# Nanobody edits against small ribosomal subunit protein uS10

Target, small ribosomal subunit protein uS10: MAKQKIRIRLKAYDHRILDQSAEKIVETAKRSGASVSGPIPLPTEKSVYTILRAVHKYKDSREQFEMRTHKRLIDIVNPTPQTVDALMRLDLPSGVDIEIKL

Starting nanobody, numbered sequentially along the chain: EVQLVESGGGLVKPGGSLRLSCAASGFAFDLYLMAWFRQAPGKEREFVSAIQPLGIAYYARSVKGRFTISRDNAKNSLYLQMNSLRAEDTAVYYCAASSIIRPRFTEESFDYWGQGTLVTVSS

In silico complex, binder last:
């Protein structure tokens, strides 16, 4: 059997909960016997939203909100079936999005 | 071209059993999370069961203990053994596949879908 690698992408608006979650994932994978590479920071994604306020029709009432999505990449080498199951069972903060690419 | 083709649906009395099959082609089946969903008339499509490439299975609470998901990676086939069937199990059952695993098994989590096979549980 050739070496198997799975790739985990984490995203969050709050970098503190993102890094805490990445640490949990690394620890969980190592406990299952897998080797871990990362977490590696990926470029932060920035989204700008413009909202028009109808109440002020004679005045430019535009407001802009910036949302920054922080991202991390974790590679897990030689995962076991229990590795992915353990990752799916992790209790991550609601603001953290996790994707496990097989 | 990816294809998922379900079979094995039919009419069965309450308490009966059926075995559904899903024949897959056009992708690396042994690397995919496979799942069954179902949709009753007038209802949203709901998760039934999923199975990882290496065999760990997941079940919706409503079917746990009655349904068994399995896969045969050599035959590119997914199976659902349905026992102790009830009227509320009546639905079109769909085979689904994803190369990406997310903690929740929702319709949006799956990339490929079959056409469905009808299961009717009725006296």

All structures and binding changes here are computational predictions, not experimental observations.

## Y58I

Binder Tyr58, in CDR2, hydrogen-bonds to target Asp85 and rests against Met88. When Y58I is applied, contact with the target should weaken. The variant has no reliable pose, but isoleucine lacks the hydroxyl and ring that probably serve those contacts.

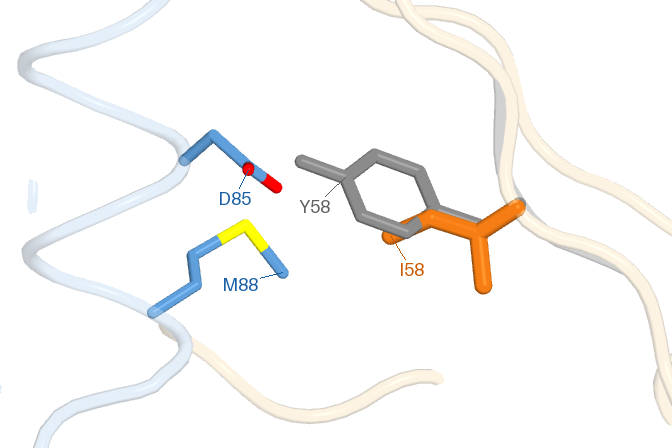
Y58I overlaid on the parent's pose near target Asp85 and Met88, with the old side chain gray, the new orange and target residues blue. Dashes in these pictures mark polar contacts in a single prediction; only those that persist from model to model count as bonds in the text.

## R102Q

Binder Arg102, in CDR3, forms a salt bridge with target Glu99. The binder with R102Q should bind less avidly than the parent. Its placement is uncertain; losing the charge pair is a plausible cause.

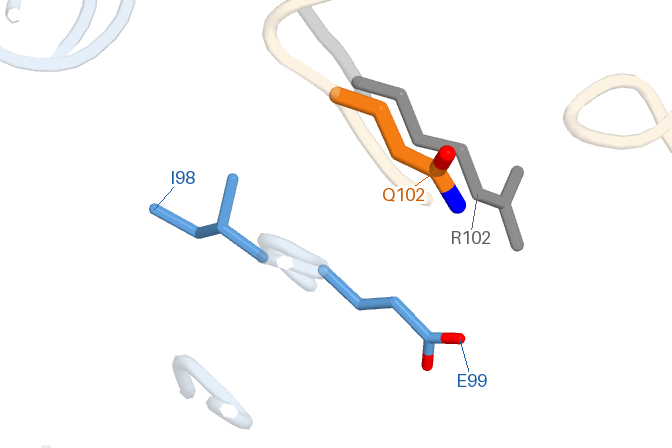
R102Q beside target Ile98 and Glu99.

## P53M, Y58T and R102L

Binder Pro53, in CDR2, touches target Leu102, while Tyr58 meets target Asp85 and Met88, and Arg102 pairs with target Glu99. Due to these edits, the predicted interaction is undermined. No dependable pose emerges, and no single edit can be blamed.

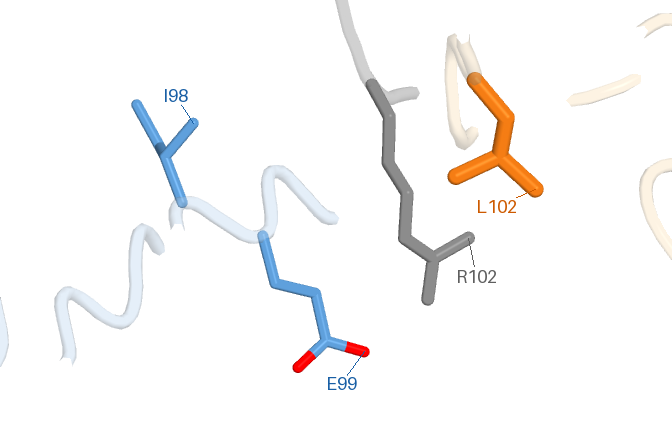
R102L near target Ile98 and Glu99.

## Q52L, L54W and Y58I

In CDR2, binder Gln52 contacts target Val84, Leu54 meets target Pro81, and Tyr58 reaches target Asp85 and Met88. When all three change, binding should weaken. The geometry is unresolved, and since Y58I is unfavorable alone, the other two edits remain hard to judge.

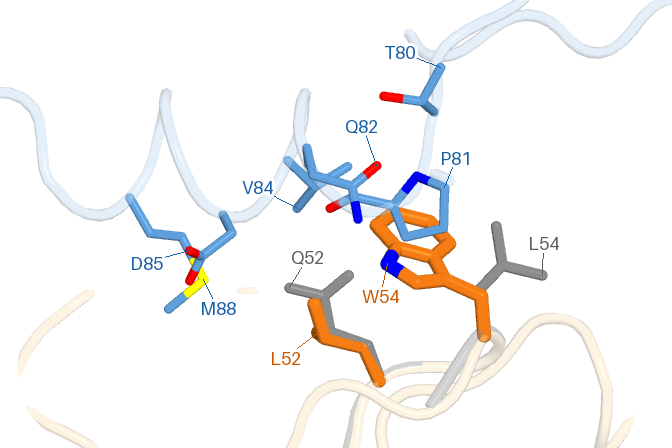
L54W and Q52L overlaid on the parent's pose near target Pro81, Val84 and Asp85.

## P53M, L54M and Y58N

Binder Pro53 and Leu54 touch target Leu102 and Pro81 respectively; Tyr58 contacts target Asp85 and Met88. This variant should bind less avidly than the parent. It cannot be placed reliably. Losing Tyr58 may again contribute.

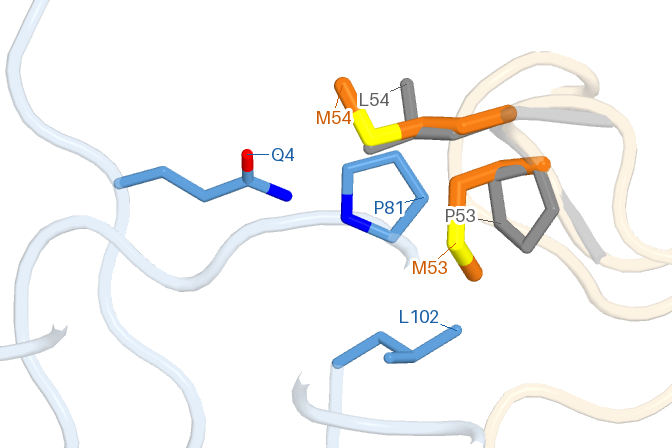
L54M and P53M on the parent's pose, with target Gln4, Pro81 and Leu102.

## P53L, L54T and I101W

Binder Pro53 and Leu54 lie against target Leu102 and Pro81. Binder Ile101, in CDR3, touches target Met88 and Leu102 and shares a backbone hydrogen bond with target Ile100. Due to the edits, the modelled interaction is undermined. Tryptophan may be too bulky, but no trustworthy pose confirms this.

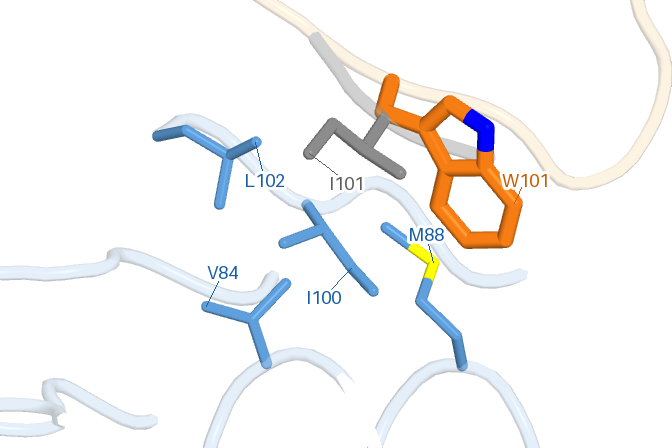
I101W among target Val84, Met88, Ile100 and Leu102.

## L54V, S99W and F105V

Binder Leu54 touches target Pro81. In CDR3, Ser99 hydrogen-bonds to target Lys101 and the Leu102 backbone, and Phe105 leans on target Met88. When these edits are applied, contact should weaken. The pose is uncertain and the causes inseparable. The starting design remains the parent.

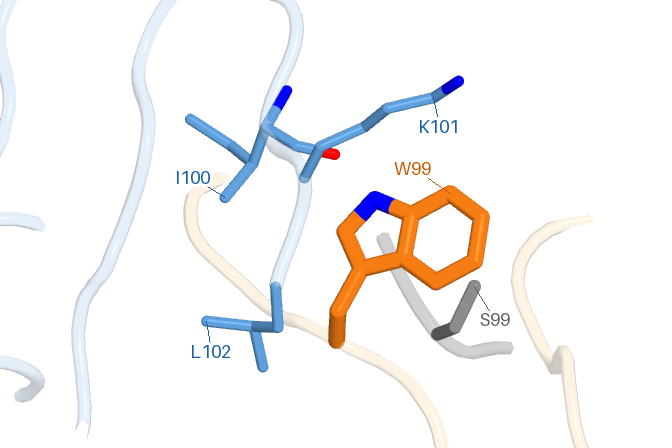
S99W beside target Ile100, Lys101 and Leu102.

## I100R

Binder Ile100, in CDR3, rests against target Glu99. The binder with I100R should bind far more avidly than the parent, and the edit is carried forward.

The arginine only grazes target Ile100 and Lys101, but the pose shifts. In CDR1, binder Asp30 gains contact with target Pro81, and Leu31 with target Gln4 and Pro79. Binder Gln52, Pro53 and Ile56 leave target Val84, Leu102 and Pro81 respectively. The benefit probably comes from this repositioning.

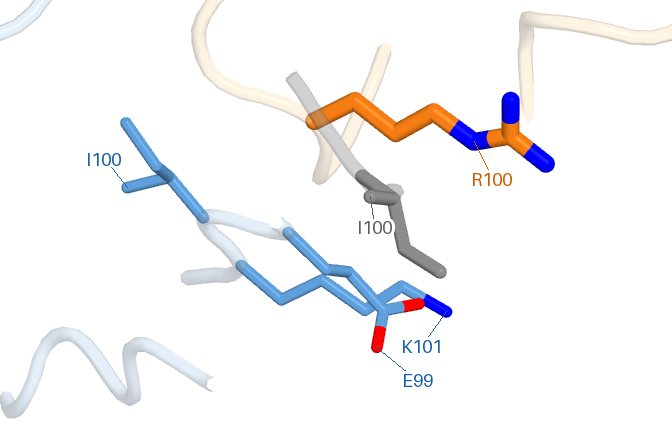
I100R with target Glu99, Ile100 and Lys101.

## R102K

Binder Arg102 now hydrogen-bonds to the backbone of target Leu87, Met88 and Leu90, and lies against the latter two. Due to R102K, the predicted interaction is severely undermined, with no reliable pose. Charge alone seems insufficient: lysine lacks the broad guanidinium group that can span several carbonyls at a helix end.

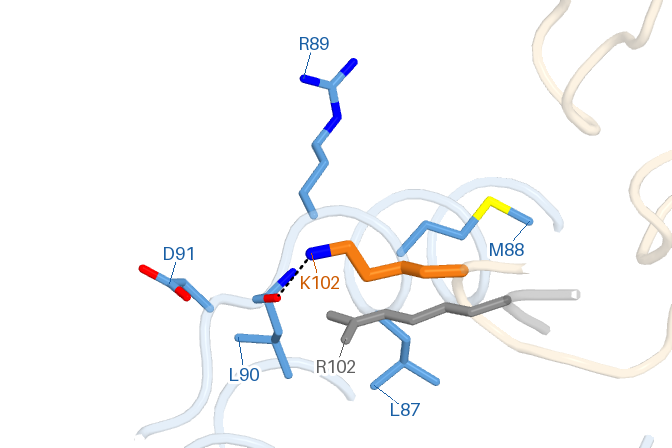
R102K near target Leu87, Met88 and Leu90.

## R102G

Binder Arg102 holds that same stretch of target backbone. When R102G is applied, contact should weaken sharply. Placement is again uncertain; removing the side chain presumably forfeits both its hydrogen bonds and its packing.

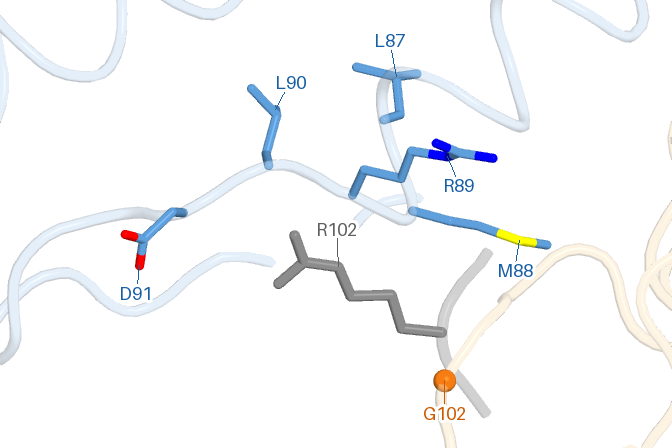
R102G overlaid on the parent's pose near target Leu87, Met88 and Leu90.

## I56R, P103A and F105Y

Binder Ile56, in CDR2, grazes target Asp85 and Arg89, while Pro103 and Phe105 in CDR3 make no lasting target contact. This variant should bind more avidly than the parent, and all three edits are kept.

Binder Arg56 only brushes target Arg89, and Ala103 and Tyr105 have no steady partners. Packing is lost between binder Leu33 and target Met88, and between binder Arg102 and target Leu90. These contacts do not explain the gain.

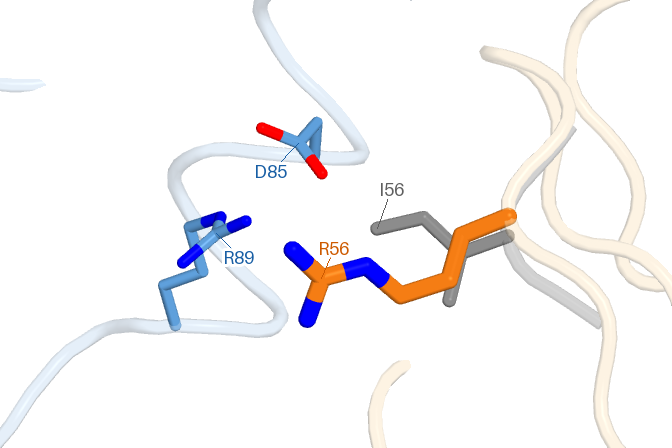
I56R beside target Asp85 and Arg89.

## A28E, L54S and S99N

Binder Ala28, in CDR1, touches target Gln4; Leu54 covers target Pro81, Gln82 and Asp85; and Ser99 pairs backbones with target Leu102. Due to these edits, the computed interaction is greatly undermined.

Binder Glu28 scarcely reaches target Gln4, while Asn99 keeps the backbone bond. Ser54 hydrogen-bonds to target Asp85 but loses Pro81 and Gln82. Reduced packing at either binder position, 28 or 54, could be responsible.

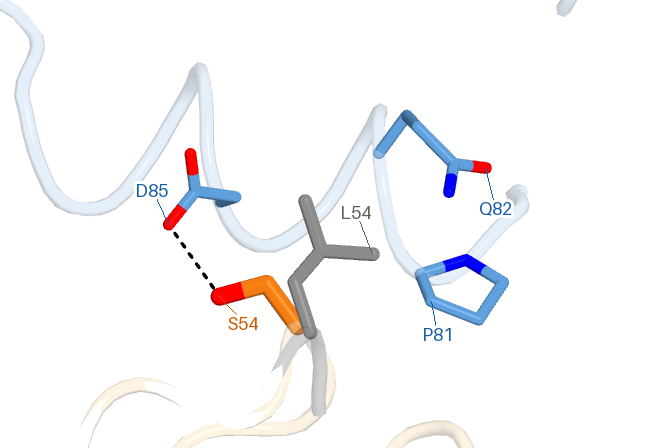
L54S with target Pro81, Gln82 and Asp85.

## L54G

Binder Leu54, against target Pro81, Gln82 and Asp85, now changes alone. When L54G is applied, contact should weaken greatly. Glycine offers only a backbone hydrogen bond to target Asp85, suggesting that this helix surface needs side-chain packing.

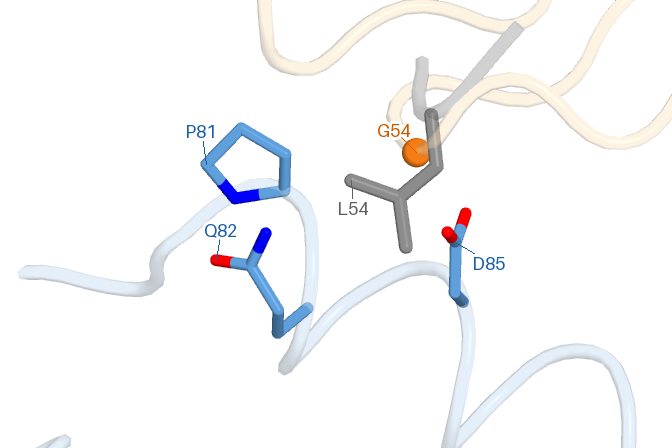
L54G facing target Pro81, Gln82 and Asp85.

## Q52N, L54V and S99A

Binder Gln52 touches target Met88, Leu54 covers the same helix surface, and Ser99 pairs with target Leu102. The variant should bind about as avidly as the parent, which is retained.

Binder Val54 preserves leucine's contacts and Ala99 the backbone bond. Asn52 keeps target Met88 and adds a hydrogen bond to Asp85. Binder Arg56 gains a salt bridge to target Asp85 and packing against it and Arg89, while binder Pro53 loses target Met88. Gains and losses may cancel.

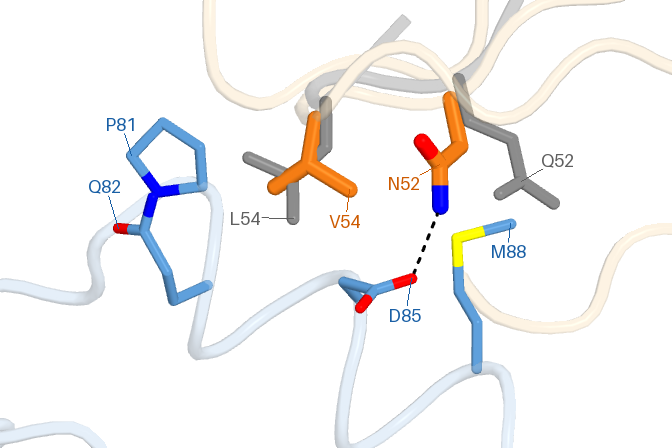
L54V and Q52N near target Pro81, Gln82, Asp85 and Met88.

## L33S

Binder Leu33, in CDR1, makes only glancing contact with target Met88. Due to L33S, the predicted interaction is reinforced, and this variant becomes the parent. Serine's contact is similarly faint, and binder Ile101 loses packing against target Leu87 and Leu102, so the contacts leave the improvement unexplained.

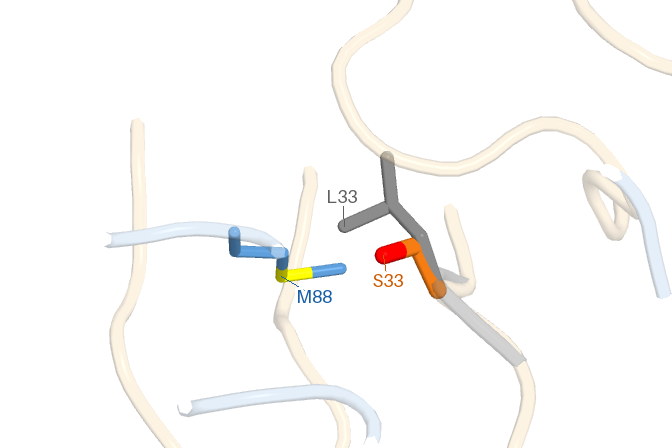
L33S beside target Met88.

## L54F

Binder Leu54 sits against target Pro81 and Asp85. When L54F is applied, contact should weaken substantially. No convincing pose is found; a rigid aromatic ring may not fit where leucine or valine does.

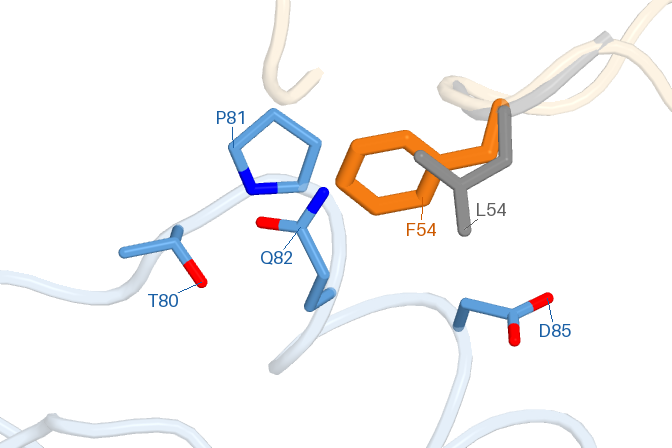
L54F overlaid on the parent's pose near target Pro81, Gln82 and Asp85.

## Y32E

Binder Tyr32, in CDR1, rests on target Leu102. The binder with Y32E should bind far less avidly than the parent. Its pose is unresolved, but a carboxylate is probably a poor substitute for a ring against leucine.

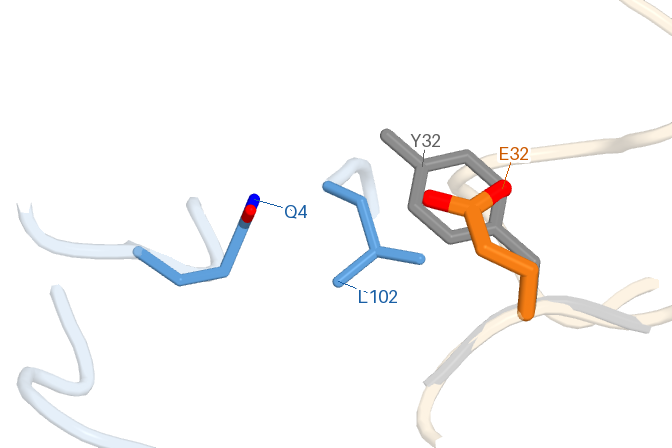
Y32E on the parent's pose, with target Gln4 and Leu102.

## R102Y

Binder Arg102 bonds to the backbone of target Leu87, Met88 and Leu90 and touches target Met88 and Ile100. Due to R102Y, the modelled interaction is severely undermined. No reliable pose results; a single hydroxyl presumably cannot reproduce arginine's hydrogen bonds.

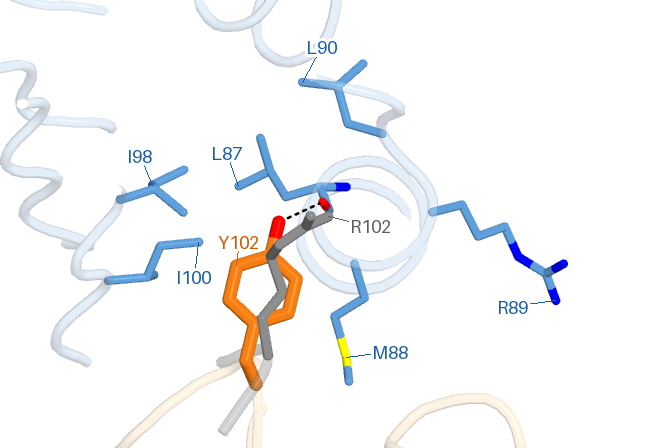
R102Y among target Leu87, Met88, Leu90 and Ile100.

## A28T

Binder Ala28 lightly brushes target Gln4. When A28T is applied, binding should weaken greatly. Threonine grazes target Lys3 and Leu102, and binder Arg56 is no longer close to the like charge of target Arg89. Neither change explains so large a loss.

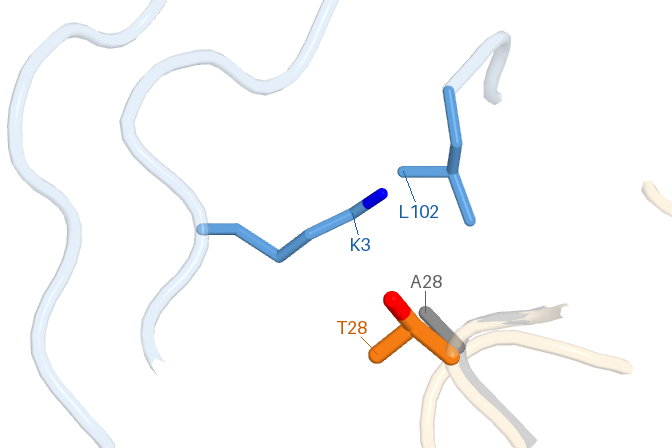
A28T near target Lys3 and Leu102, with the parent overlaid on the variant's pose.

## The resulting design

The best design carries L33S, I56R, I100R, P103A and F105Y. It is predicted to bind far better than the start, with a confidently modelled interface.

Final sequence: EVQLVESGGGLVKPGGSLRLSCAASGFAFDLYSMAWFRQAPGKEREFVSAIQPLGRAYYARSVKGRFTISRDNAKNSLYLQMNSLRAEDTAVYYCAASSRIRARYTEESFDYWGQGTLVTVSS

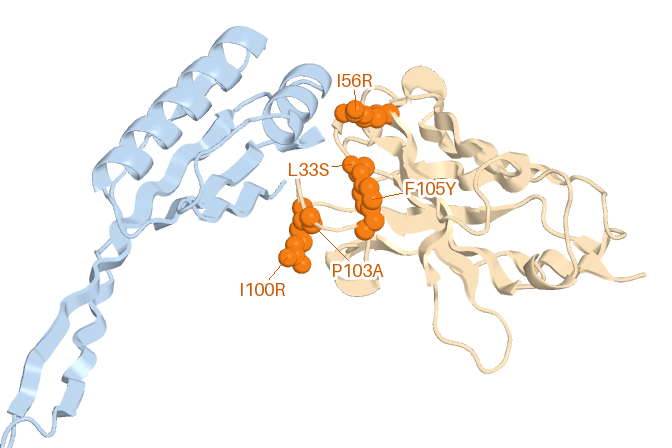
The final complex, with the target pale blue, the binder pale orange and side chains that differ from the start as orange spheres.

## What this target wants

In CDR3, the predictions favor arginine at binder position 102, bonding to the backbone of target Leu87, Met88 and Leu90. Binder Ser99 and Ile101 pair backbones with target Leu102 and Ile100, and the binder's isoleucine also packs among target Ile6, Val84 and Met88.

In CDR2, they favor a medium aliphatic side chain at position 54 against target Pro81 and Asp85: leucine, or possibly valine, which is only tried alongside other edits. Binder Gln52 and Pro53 add packing on target Met88. In CDR1, Tyr32 covers target Leu102, and binder Leu31, never edited, lies across a patch including target Pro79, Pro81 and Val84.

The predictions also favor binder Arg100, Ser33 and, as a group, Arg56, Ala103 and Tyr105, although these make little direct contact and Arg56 sits near the like charge of target Arg89. They disfavor lysine, glycine or tyrosine at binder position 102, glycine or phenylalanine at 54, glutamate at 32 and threonine at 28. Replacing binder Tyr58 is unfavorable in the starting pose and untested in the final one.